# Side-chain preferences of an antibody Fv modelled against a Polymorphobacter DNA transformation protein

Target sequence: MTRPAMTDWLEEALAPLGQIKVGAMFGGFGVSLDGLAFGLVADDLLYLKCDDATEARFVAEGLAPFAYEKAGVMVAQNRRGRYRRAPDAAMDDAEVLREWAGLALAAARRVKRPAGPRRGPRSSLSRPW

Starting Fv: VH: EVQLVQSGAEVKKPGESLKISCKGSGYTFTKYYIHWVRQAPGQRLEWMGSIFAGSGKPAYNQKFKDRFVFSLDTSVSTAYLQISSLKAEDTAVYYCARQRPLYLDYWGQGTTVTVSS VL: DIQMTQSPSSVSASVGDRVTITCSASQGIFGFLNWYQQKPGKAPKLLIYHSSNLQSGVPSRFSGSGSGTDFTLTISSLQPEDFATYYCQYVESDTGTFGGGTKLEIK

In silico complex, binder last:
């Protein structure tokens, strides 16, 4: 897979927070900061981790859940947790990206799931959207 | 332009109740959390909890999960803090504040509450 | 819960001095530490959000730094209007822990 076009933007805009890594995975890319997985790139769209404490803000902005097809049914979760679209403005405004990435990092920290620095596909999951 | 305007000072006796209002203007009220913060005389700022104006879902600091109730009236862009069974230790200034992701950018002017016999 | 340890609890300084205030979090919070100024009888005012971002209208003599657990607020040259109490804070939707505050007094 070719590195996402947004990789340089993510690294530059989020650099004040720590070291960004973008790693290939089945159907897309995982995004982590200092080893903590918080983002997902699929079809050149950024998705951010959310949980019960943060999801209401995403819903209020109309940000759609990441979903993939399983047995003819759309499934909005994967084994790495719940993800929702970042606002489109996050691709043009570093402050917006940092704010929304902050929500994702807070959610990721609460579940205390280690960032997956895996390189290349390893999963047998259905393809993401 | 963004403003949070709180209701006026209250003087109460122990055992009474009160309800403080916090009216937001200059922004879309339902897209933000409102936080409540207490400051007893001469003491530090103390976080009480929050409420999401878009859903009405509150979260409380465990210290304040009894006797303190957060509520909303979104038709007038107003958040409320209700305190029941007032105690002398509830004497404090109560602030509301608007949350952007991971910081509080605007604060109400504060409501002074005095609880005395 | 995340605890915030702020030091010193007070500072006595003169106009023109450089002052540094520190804040430590009990867990890593990346760069999401905020600083507020509070003058007597007034509501707190946001100075710096997310460690180092200056709020609109805040003078450039204020600066912040740090990530992870250790953060600083620096005032490069004190002015008379800077004598106040300063608070650090980490805040999410369901938490909002403040530091104990630092009272900055005129010497």
């Amino acid at each position: 897979m070719t590195r996402p076009a947004m990789t340089d933007w993510l690294e530059e805009a989020l650099a004040p927070l720590g070291q960004i890594k973008v790693g290939a995975m089945f159907g897309g890319f995982g995004v982590s900061l200092d080893g903590l997985a918080f983002g997902l790139v699929a079809d050149d769209l950024l998705y951010l981790k959310c949980d019960d404490a943060t999801e209401a803000r995403f819903v209020a902005e109309g940000l759609a859940p990441f979903a993939y097809e399983k047995a003819g049914v759309m499934v909005a979760q994967n084994r790495r947790g719940r993800y929702r679209r970042a606002p489109d403005a996050a691709m043009d405004d570093a402050e917006v990206l940092r704010e929304w990435a902050g929500l994702a990092l807070a959610a990721a920290r609460r579940v205390k799931r280690p960032a997956g620095p895996r390189r290349g596909p390893r999963s047998s999951l259905s393809r993401p959207w | 332009e963004v403003q949070l305007v709180q209701s006026g000072a209250e003087v109460k006796k122990p055992g009474e109740s009160l309800k403080i209002s916090c009216k937001g203007s200059g922004y879309t009220f339902t897209k933000y959390y409102i936080h409540w913060v207490r400051q007893a005389p001469g003491q530090r700022l103390e976080w009480m909890g929050s409420i999401f104006a878009g859903s009405g879902k509150p979260a409380y600091n465990q210290k304040f999960k009894d006797r303190f109730v957060f509520s909303l009236d979104t038709s007038v862009s107003t958040a409320y803090l209700q305190i029941s069974s007032l105690k002398a230790e509830d004497t404090a200034v109560y602030y509301c504040a608007r949350q952007r992701p991971l910081y509080l950018d605007y604060w109400g002017q504060g409501t002074t509450v005095t609880v005395s016999s | 819960d995340i605890q915030m340890t702020q030091s010193p609890s007070s500072v006595s300084a003169s106009v023109g001095d450089r002052v540094t205030i520190t804040c430590s979090a009990s867990q890593g919070i990346f760069g999401f530490l905020n600083w507020y100024q509070q003058k007597p009888g007034k509501a707190p005012k946001l100075l710096i959000y997310h460690s180092s971002n200056l709020q609109s209208g805040v003078p450039s003599r204020f600066s912040g730094s740090g990530s992870g657990t250790d953060f600083t607020l620096t005032i490069s040259s004190l002015q008379p209007e800077d004598f106040a109490t300063y608070y650090c804070q980490y805040v999410e939707s369901d938490t909002g822990t403040f530091g104990g505050g630092t009272k900055l007094e005129i010497k």

The site on this DNA transformation protein was mostly helical. One side ran from Ala53 to Glu61 and included Arg57. Another stretched from acidic Glu95 and Glu99, across nonpolar Gly102, Leu103 and Ala106, to basic Arg109 and Arg110. Leu17, Leu33 and Leu105 formed a neighbouring hydrophobic patch.

Antibody residues are labelled VH or VL and numbered sequentially along each chain; unlabelled residues belong to the target. All structures and outcomes were computed, and none was confirmed by experiment. Each round started from, and was compared with, the best design so far.

## 1. CDR-H3 and CDR-L3

With VH Pro101Leu/Leu102Met and VL Ser93Pro, the binder was predicted to hold the target more firmly. VH Leu101 kept the proline's contacts and added Trp100, while VH Met102 extended from Gly102 to Leu103. VL Pro93 exchanged a hydrogen bond to the Ala53 backbone for packing against Ala53, Thr54 and Leu103. Fuller burial around Leu103 probably helped, and all three substitutions were carried forward.

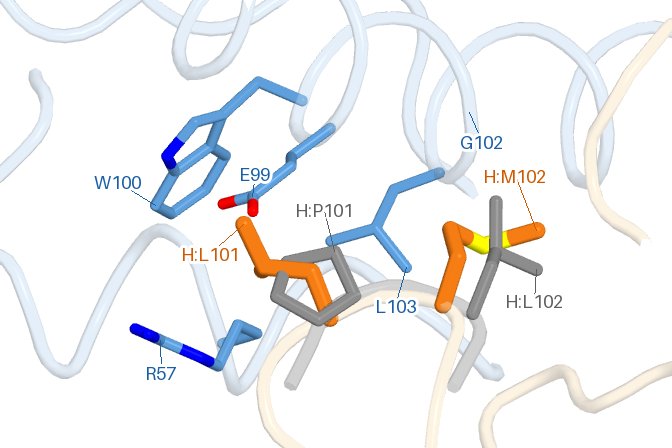
VH Pro101Leu/Leu102Met beside Trp100, Gly102 and Leu103, with old side chains gray, new ones orange and target residues blue. The close-ups each come from a single predicted structure, whose polar contacts are dashed; the text goes by what most predictions agree on, which may be fewer bonds.

## 2. CDR-H3 and CDR-L3

Checked in silico, VH Met102Phe with VL Pro93Thr looked like a large downgrade. The phenylalanine additionally reached Ala106, but the threonine only grazed the surface that proline had covered, and VH Tyr103 lost its hydrogen bond to Glu99. A rigid ring may have fitted poorly against the helix, or losing proline may have loosened CDR-L3.

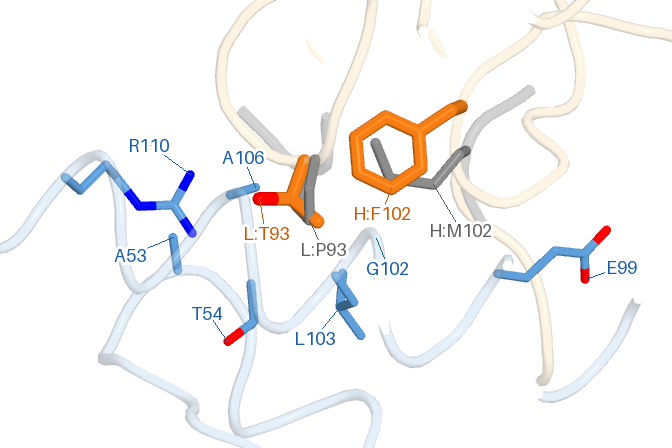
VH Met102Phe and VL Pro93Thr near Ala53, Leu103 and Ala106.

## 3. CDR-L1 and CDR-L2

In predicted binding, the VL Gly31Ile/His50Asn variant was improved. Glycine had scarcely reached Leu17, whereas isoleucine packed against both Pro16 and Leu17, plausibly burying more of the hydrophobic patch. VL Asn50 hydrogen-bonded to Glu99, replacing the histidine's packing there and its bond to Glu95. Both substitutions were retained.

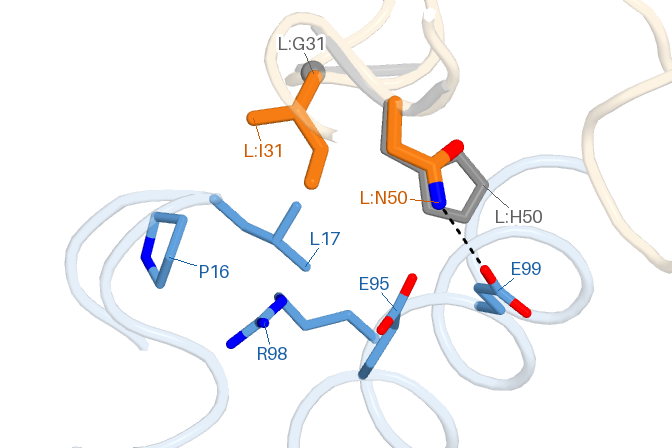
VL Gly31Ile/His50Asn with Pro16, Leu17, Glu95 and Glu99.

## 4. CDR-H1, CDR-L1 and CDR-L2

For VH Lys31Tyr with VL Ile31Gly/Asn50His, the computed effect was strongly unfavorable. The VL reversions surrendered the Pro16 and Leu17 packing and the hydrogen bond to Glu99. VH Tyr31 lay against Ala60 and Glu61 but, being uncharged, could not preserve the lysine's salt bridge to Glu61. Losses on both chains probably contributed.

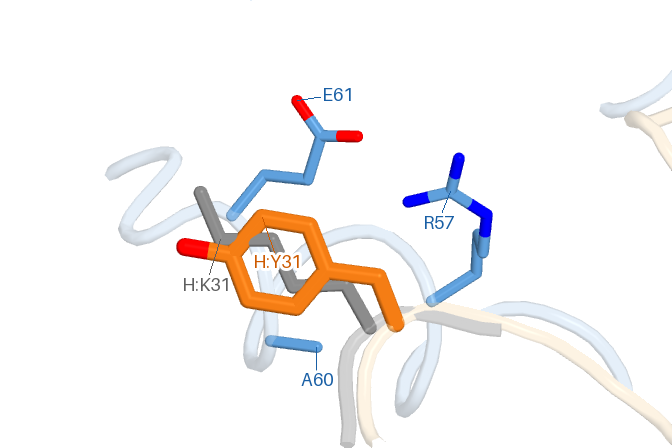
VH Lys31Tyr beside Arg57, Ala60 and Glu61.

## 5. CDR-H3, CDR-L1 and CDR-L3

The prediction for VH Leu101Asp with VL Phe30Ile/Glu92Ile was that binding fell sharply. Aspartate lost Trp100 and Leu103 and touched only Glu99, a like charge. VL Ile92 still met Ala106 but gave up the salt bridge to Arg110. VL Ile30 kept the phenylalanine's leucine partners, so the two charge changes were the likelier causes.

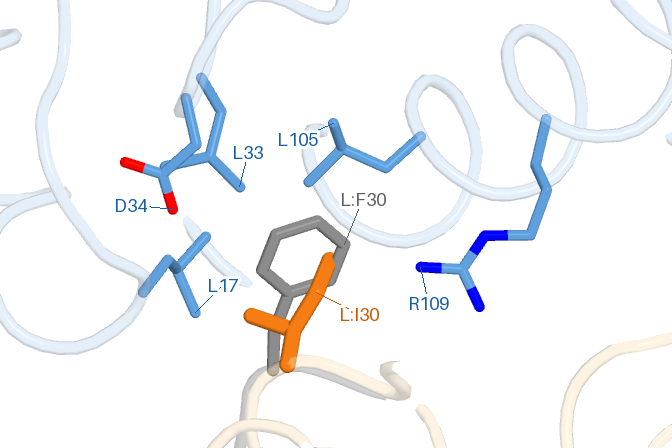
VL Phe30Ile among Leu17, Leu33 and Leu105.

## 6. CDR-H1, CDR-H3 and CDR-L1

When VH Tyr32Phe/Tyr103Gly and VL Gly28Phe were introduced, modelled binding weakened greatly. Glycine at VH 103 abolished both packing and hydrogen bonding with Glu99, and VH Phe32 lost a marginal contact with Arg57. VL Phe28 gained packing on Arg109 and Pro114, but this peripheral addition apparently could not offset the central loss.

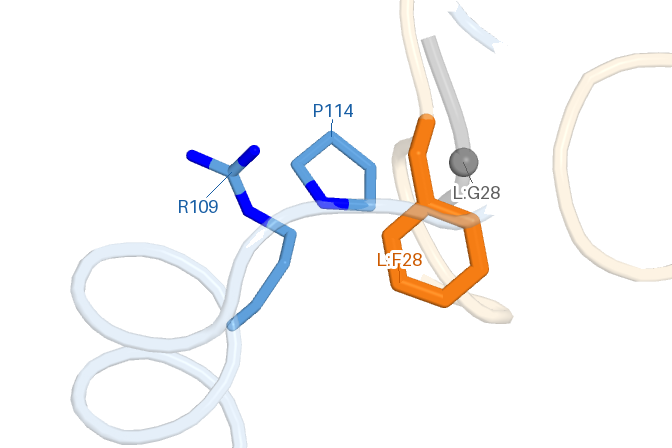
VL Gly28Phe near Arg109 and Pro114, with the old binder laid onto the new pose.

## 7. CDR-H1 and CDR-H2

With VH Lys31Asp/Phe52Tyr/Lys57Thr, the binder was expected to grip the target far less firmly. VH Asp31 replaced the lysine's salt bridge to Glu61 with a potentially repulsive charge and touched only Ala60. VH Tyr52 kept Ala56 but lost Arg57 and Ala60, perhaps because its hydroxyl was hard to accommodate. The shorter VH Thr57 no longer bonded to the Asp52 backbone.

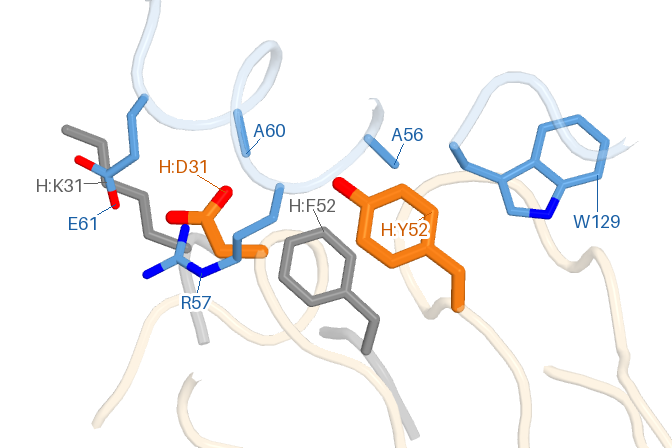
VH Lys31Asp/Phe52Tyr with Ala56, Arg57, Ala60 and Glu61.

## 8. CDR-H1 and CDR-L1

Evaluated computationally, VH Tyr32His with VL Ile31Leu appeared to make little difference. Leucine covered Pro16 and Leu17 as isoleucine had, suggesting that either aliphatic shape suited the patch. Histidine made no stable contact, but the tyrosine had only brushed Arg57. The pair was not adopted.

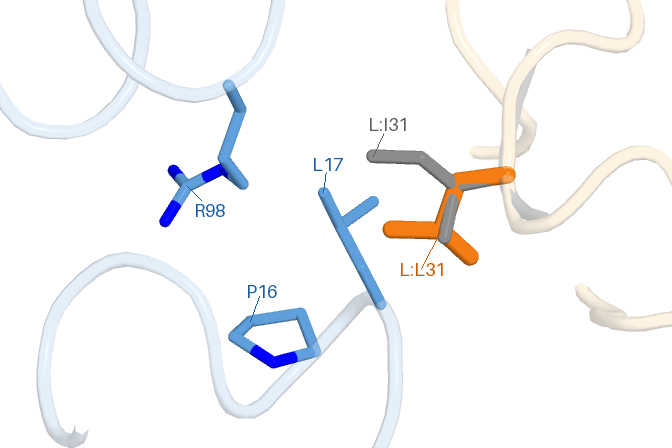
VL Ile31Leu beside Pro16, Leu17 and Arg98.

## 9. CDR-H2, CDR-L1 and CDR-L3

As for binding, the VH Phe52Leu and VL Phe32Gly/Glu92Leu variant was predicted to be severely impaired. VH Leu52 reached only Ala56, losing Arg57 and Ala60. Removing the VL Phe32 ring left Leu17, Arg98 and Gly102 without that partner, and VL Leu92 could not pair with Arg110. The costs of two lost rings and a lost charge could not be separated.

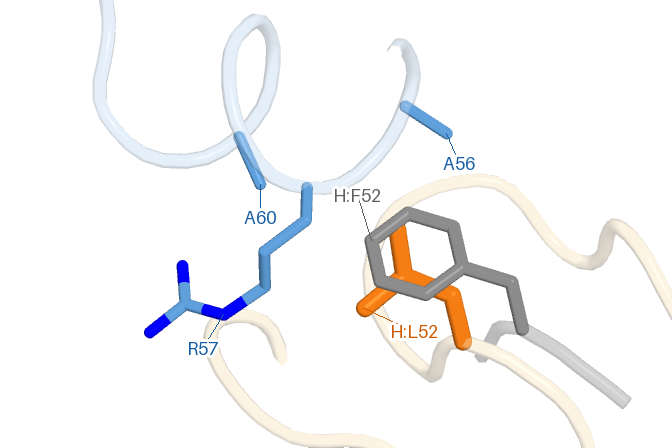
VH Phe52Leu facing Ala56, Arg57 and Ala60.

## 10. CDR-H3 and CDR-L3

The modelled effect of VH Leu101Met/Met102Tyr with VL Asp94Met was highly unfavorable. VH Met101 preserved the leucine's contacts. VH Tyr102 hydrogen-bonded to the backbone of Gly102 and Ala106 but left Leu103, while VL Met94 reduced a salt bridge with Arg110 to packing alone. As in round 2, an aromatic ring at VH 102 accompanied a large loss, though again not in isolation.

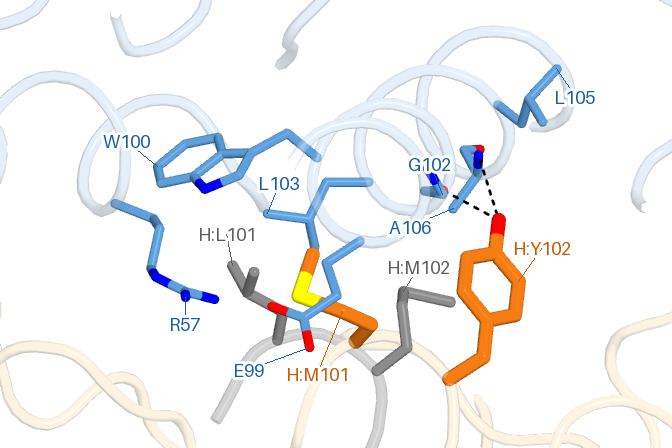
VH Leu101Met/Met102Tyr along Glu99, Trp100, Gly102, Leu103 and Ala106.

## 11. CDR-H1, CDR-H2 and CDR-H3

For VH Tyr33Asn/Phe52Tyr/Met102Leu, the calculation indicated that binding went down. The small asparagine lost both the Ala53 backbone bond and the packing on Arg57, and VH Tyr52 again touched only Ala56. The salt bridge from VH Lys31 to Glu61 also disappeared. Since VH Leu102 kept Gly102 and Leu103, poorer coverage of the Arg57 helix was the most visible explanation.

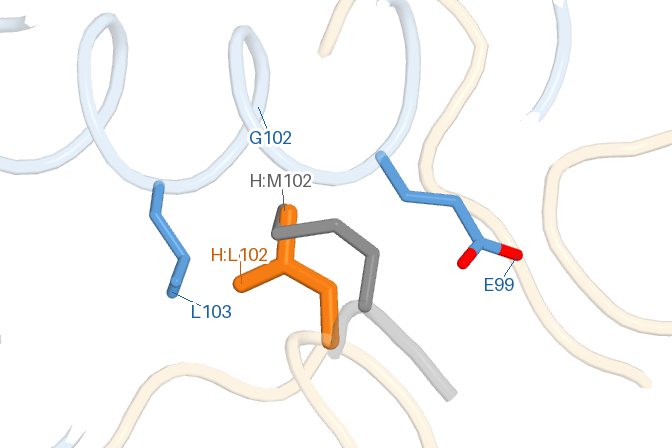
VH Met102Leu next to Glu99, Gly102 and Leu103.

## 12. CDR-H1 and CDR-H3

Once VH Lys31His/Tyr32Gly/Leu101Asn was introduced, predicted binding became much weaker. VH His31 traded the Glu61 salt bridge for contacts with Ala60, and VH Gly32 touched nothing consistently. VH Asn101 hydrogen-bonded to Arg57 and Glu99 but lost Trp100 and Leu103. The new polar bonds seemingly did not repay the lost burial and charge pairing.

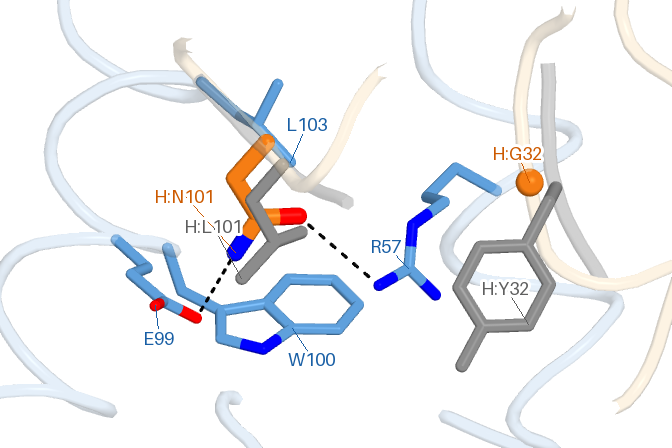
VH Tyr32Gly/Leu101Asn with Arg57, Glu99, Trp100 and Leu103.

## 13. CDR-H1 and CDR-L1

With VH Tyr32Glu/Tyr33Phe and VL Phe30Tyr, the binder was computed to hold the target more tightly. Glutamate turned a glancing contact with Arg57 into a salt bridge, a plausible source of the gain. VH Phe33 still packed on Arg57 without the Ala53 hydrogen bond, and VL Tyr30 met the same three leucines as before. Although VH Arg100 and VH Tyr103 lost their polar bonds to Glu99, all three substitutions were carried forward.

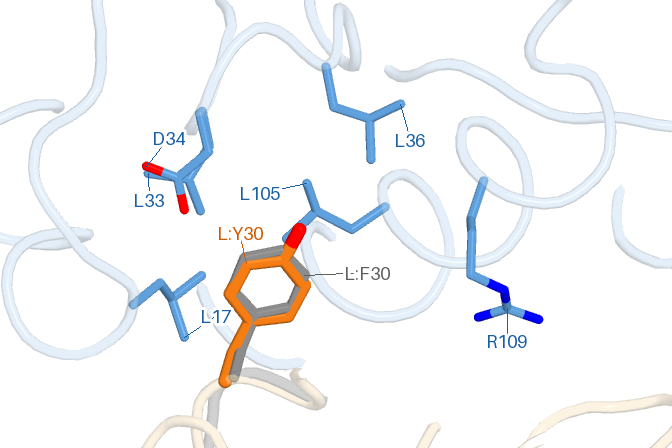
VL Phe30Tyr against Leu17, Leu33 and Leu105, with Asp34 nearby.

## 14. CDR-H3, VL framework and CDR-L3

Assessed in silico, VH Leu101Asn with VL Tyr49Gln/Pro93His amounted to a major downgrade. No reliable pose emerged, so the new contacts could not be read. The substitutions removed two nonpolar side chains that had packed on Leu103, along with the tyrosine that had bonded to Glu95, which may have left the interface poorly anchored.

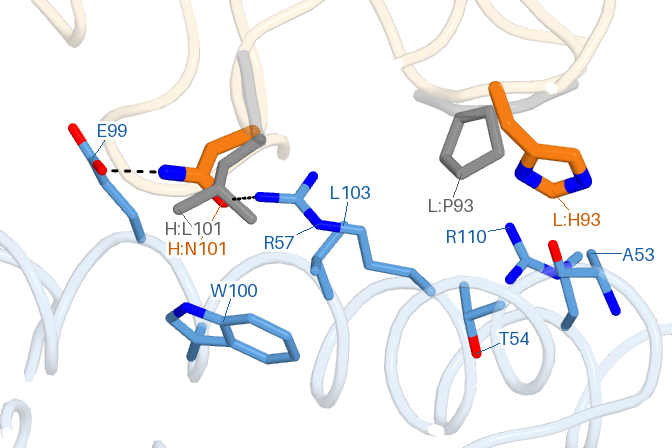
VH Leu101Asn and VL Pro93His with Ala53, Thr54, Trp100 and Leu103.

## 15. CDR-H3 and CDR-L1

In terms of predicted binding, the VH Met102Leu and VL Tyr30Phe variant was impaired. Leucine kept Gly102 and Leu103 but lacked the methionine's contact with Glu99, while VL Phe30 retained Leu17, Leu33 and Leu105. These small differences did not clearly explain the decline or show which reversion caused it.

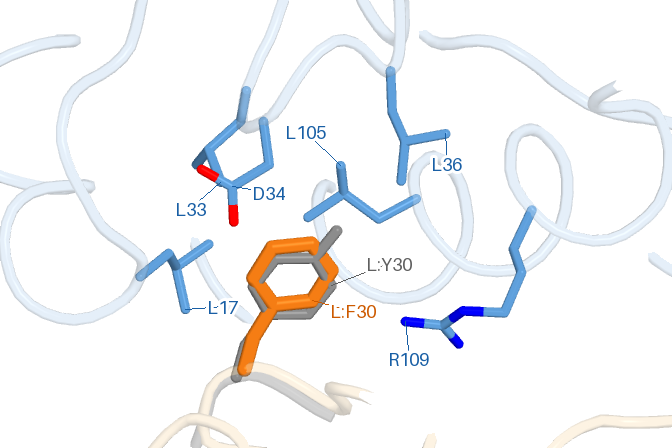
VL Tyr30Phe with Leu17, Leu33, Asp34 and Leu105.

## The final design and what the target favored

The best design was that of round 13, which combined VH Tyr32Glu/Tyr33Phe/Pro101Leu/Leu102Met with VL Phe30Tyr/Gly31Ile/His50Asn/Ser93Pro. Its interface was modelled with confidence, and its predicted binding was far better than that of the starting Fv.

Final Fv: VH: EVQLVQSGAEVKKPGESLKISCKGSGYTFTKEFIHWVRQAPGQRLEWMGSIFAGSGKPAYNQKFKDRFVFSLDTSVSTAYLQISSLKAEDTAVYYCARQRLMYLDYWGQGTTVTVSS VL: DIQMTQSPSSVSASVGDRVTITCSASQGIYIFLNWYQQKPGKAPKLLIYNSSNLQSGVPSRFSGSGSGTDFTLTISSLQPEDFATYYCQYVEPDTGTFGGGTKLEIK

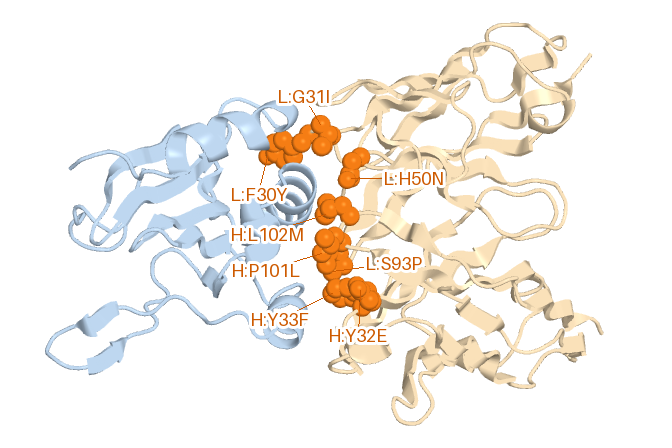
The whole final complex, with the target pale blue, the binder pale orange and side chains that differ from the start as orange spheres.

Because substitutions were tested in groups, individual preferences remained inferences. The predictions favored a nonpolar centre, with VH Leu101, flexible VH Met102 and VL Pro93 enclosing Leu103. They also favored rings at VL 30 and VL 32 and isoleucine or leucine at VL 31 over the Leu17 patch, and aromatic packing on Arg57 from VH 33 and VH Phe52.

Around this centre, the predictions favored complementary charges: VH Lys31 for Glu61, VH Glu32 for Arg57, and VL Glu92 and VL Asp94 for the Arg109 and Arg110 end. VH Tyr103, VL Tyr49 and VL Asn50 served the acidic Glu95 and Glu99 side. The changes to avoid, on this computed evidence, were polar residues at VH 101, aromatic rings at VH 102, tyrosine or leucine at VH 52, glycine in place of a packing side chain, and removal of the charges facing Glu61 and Arg110.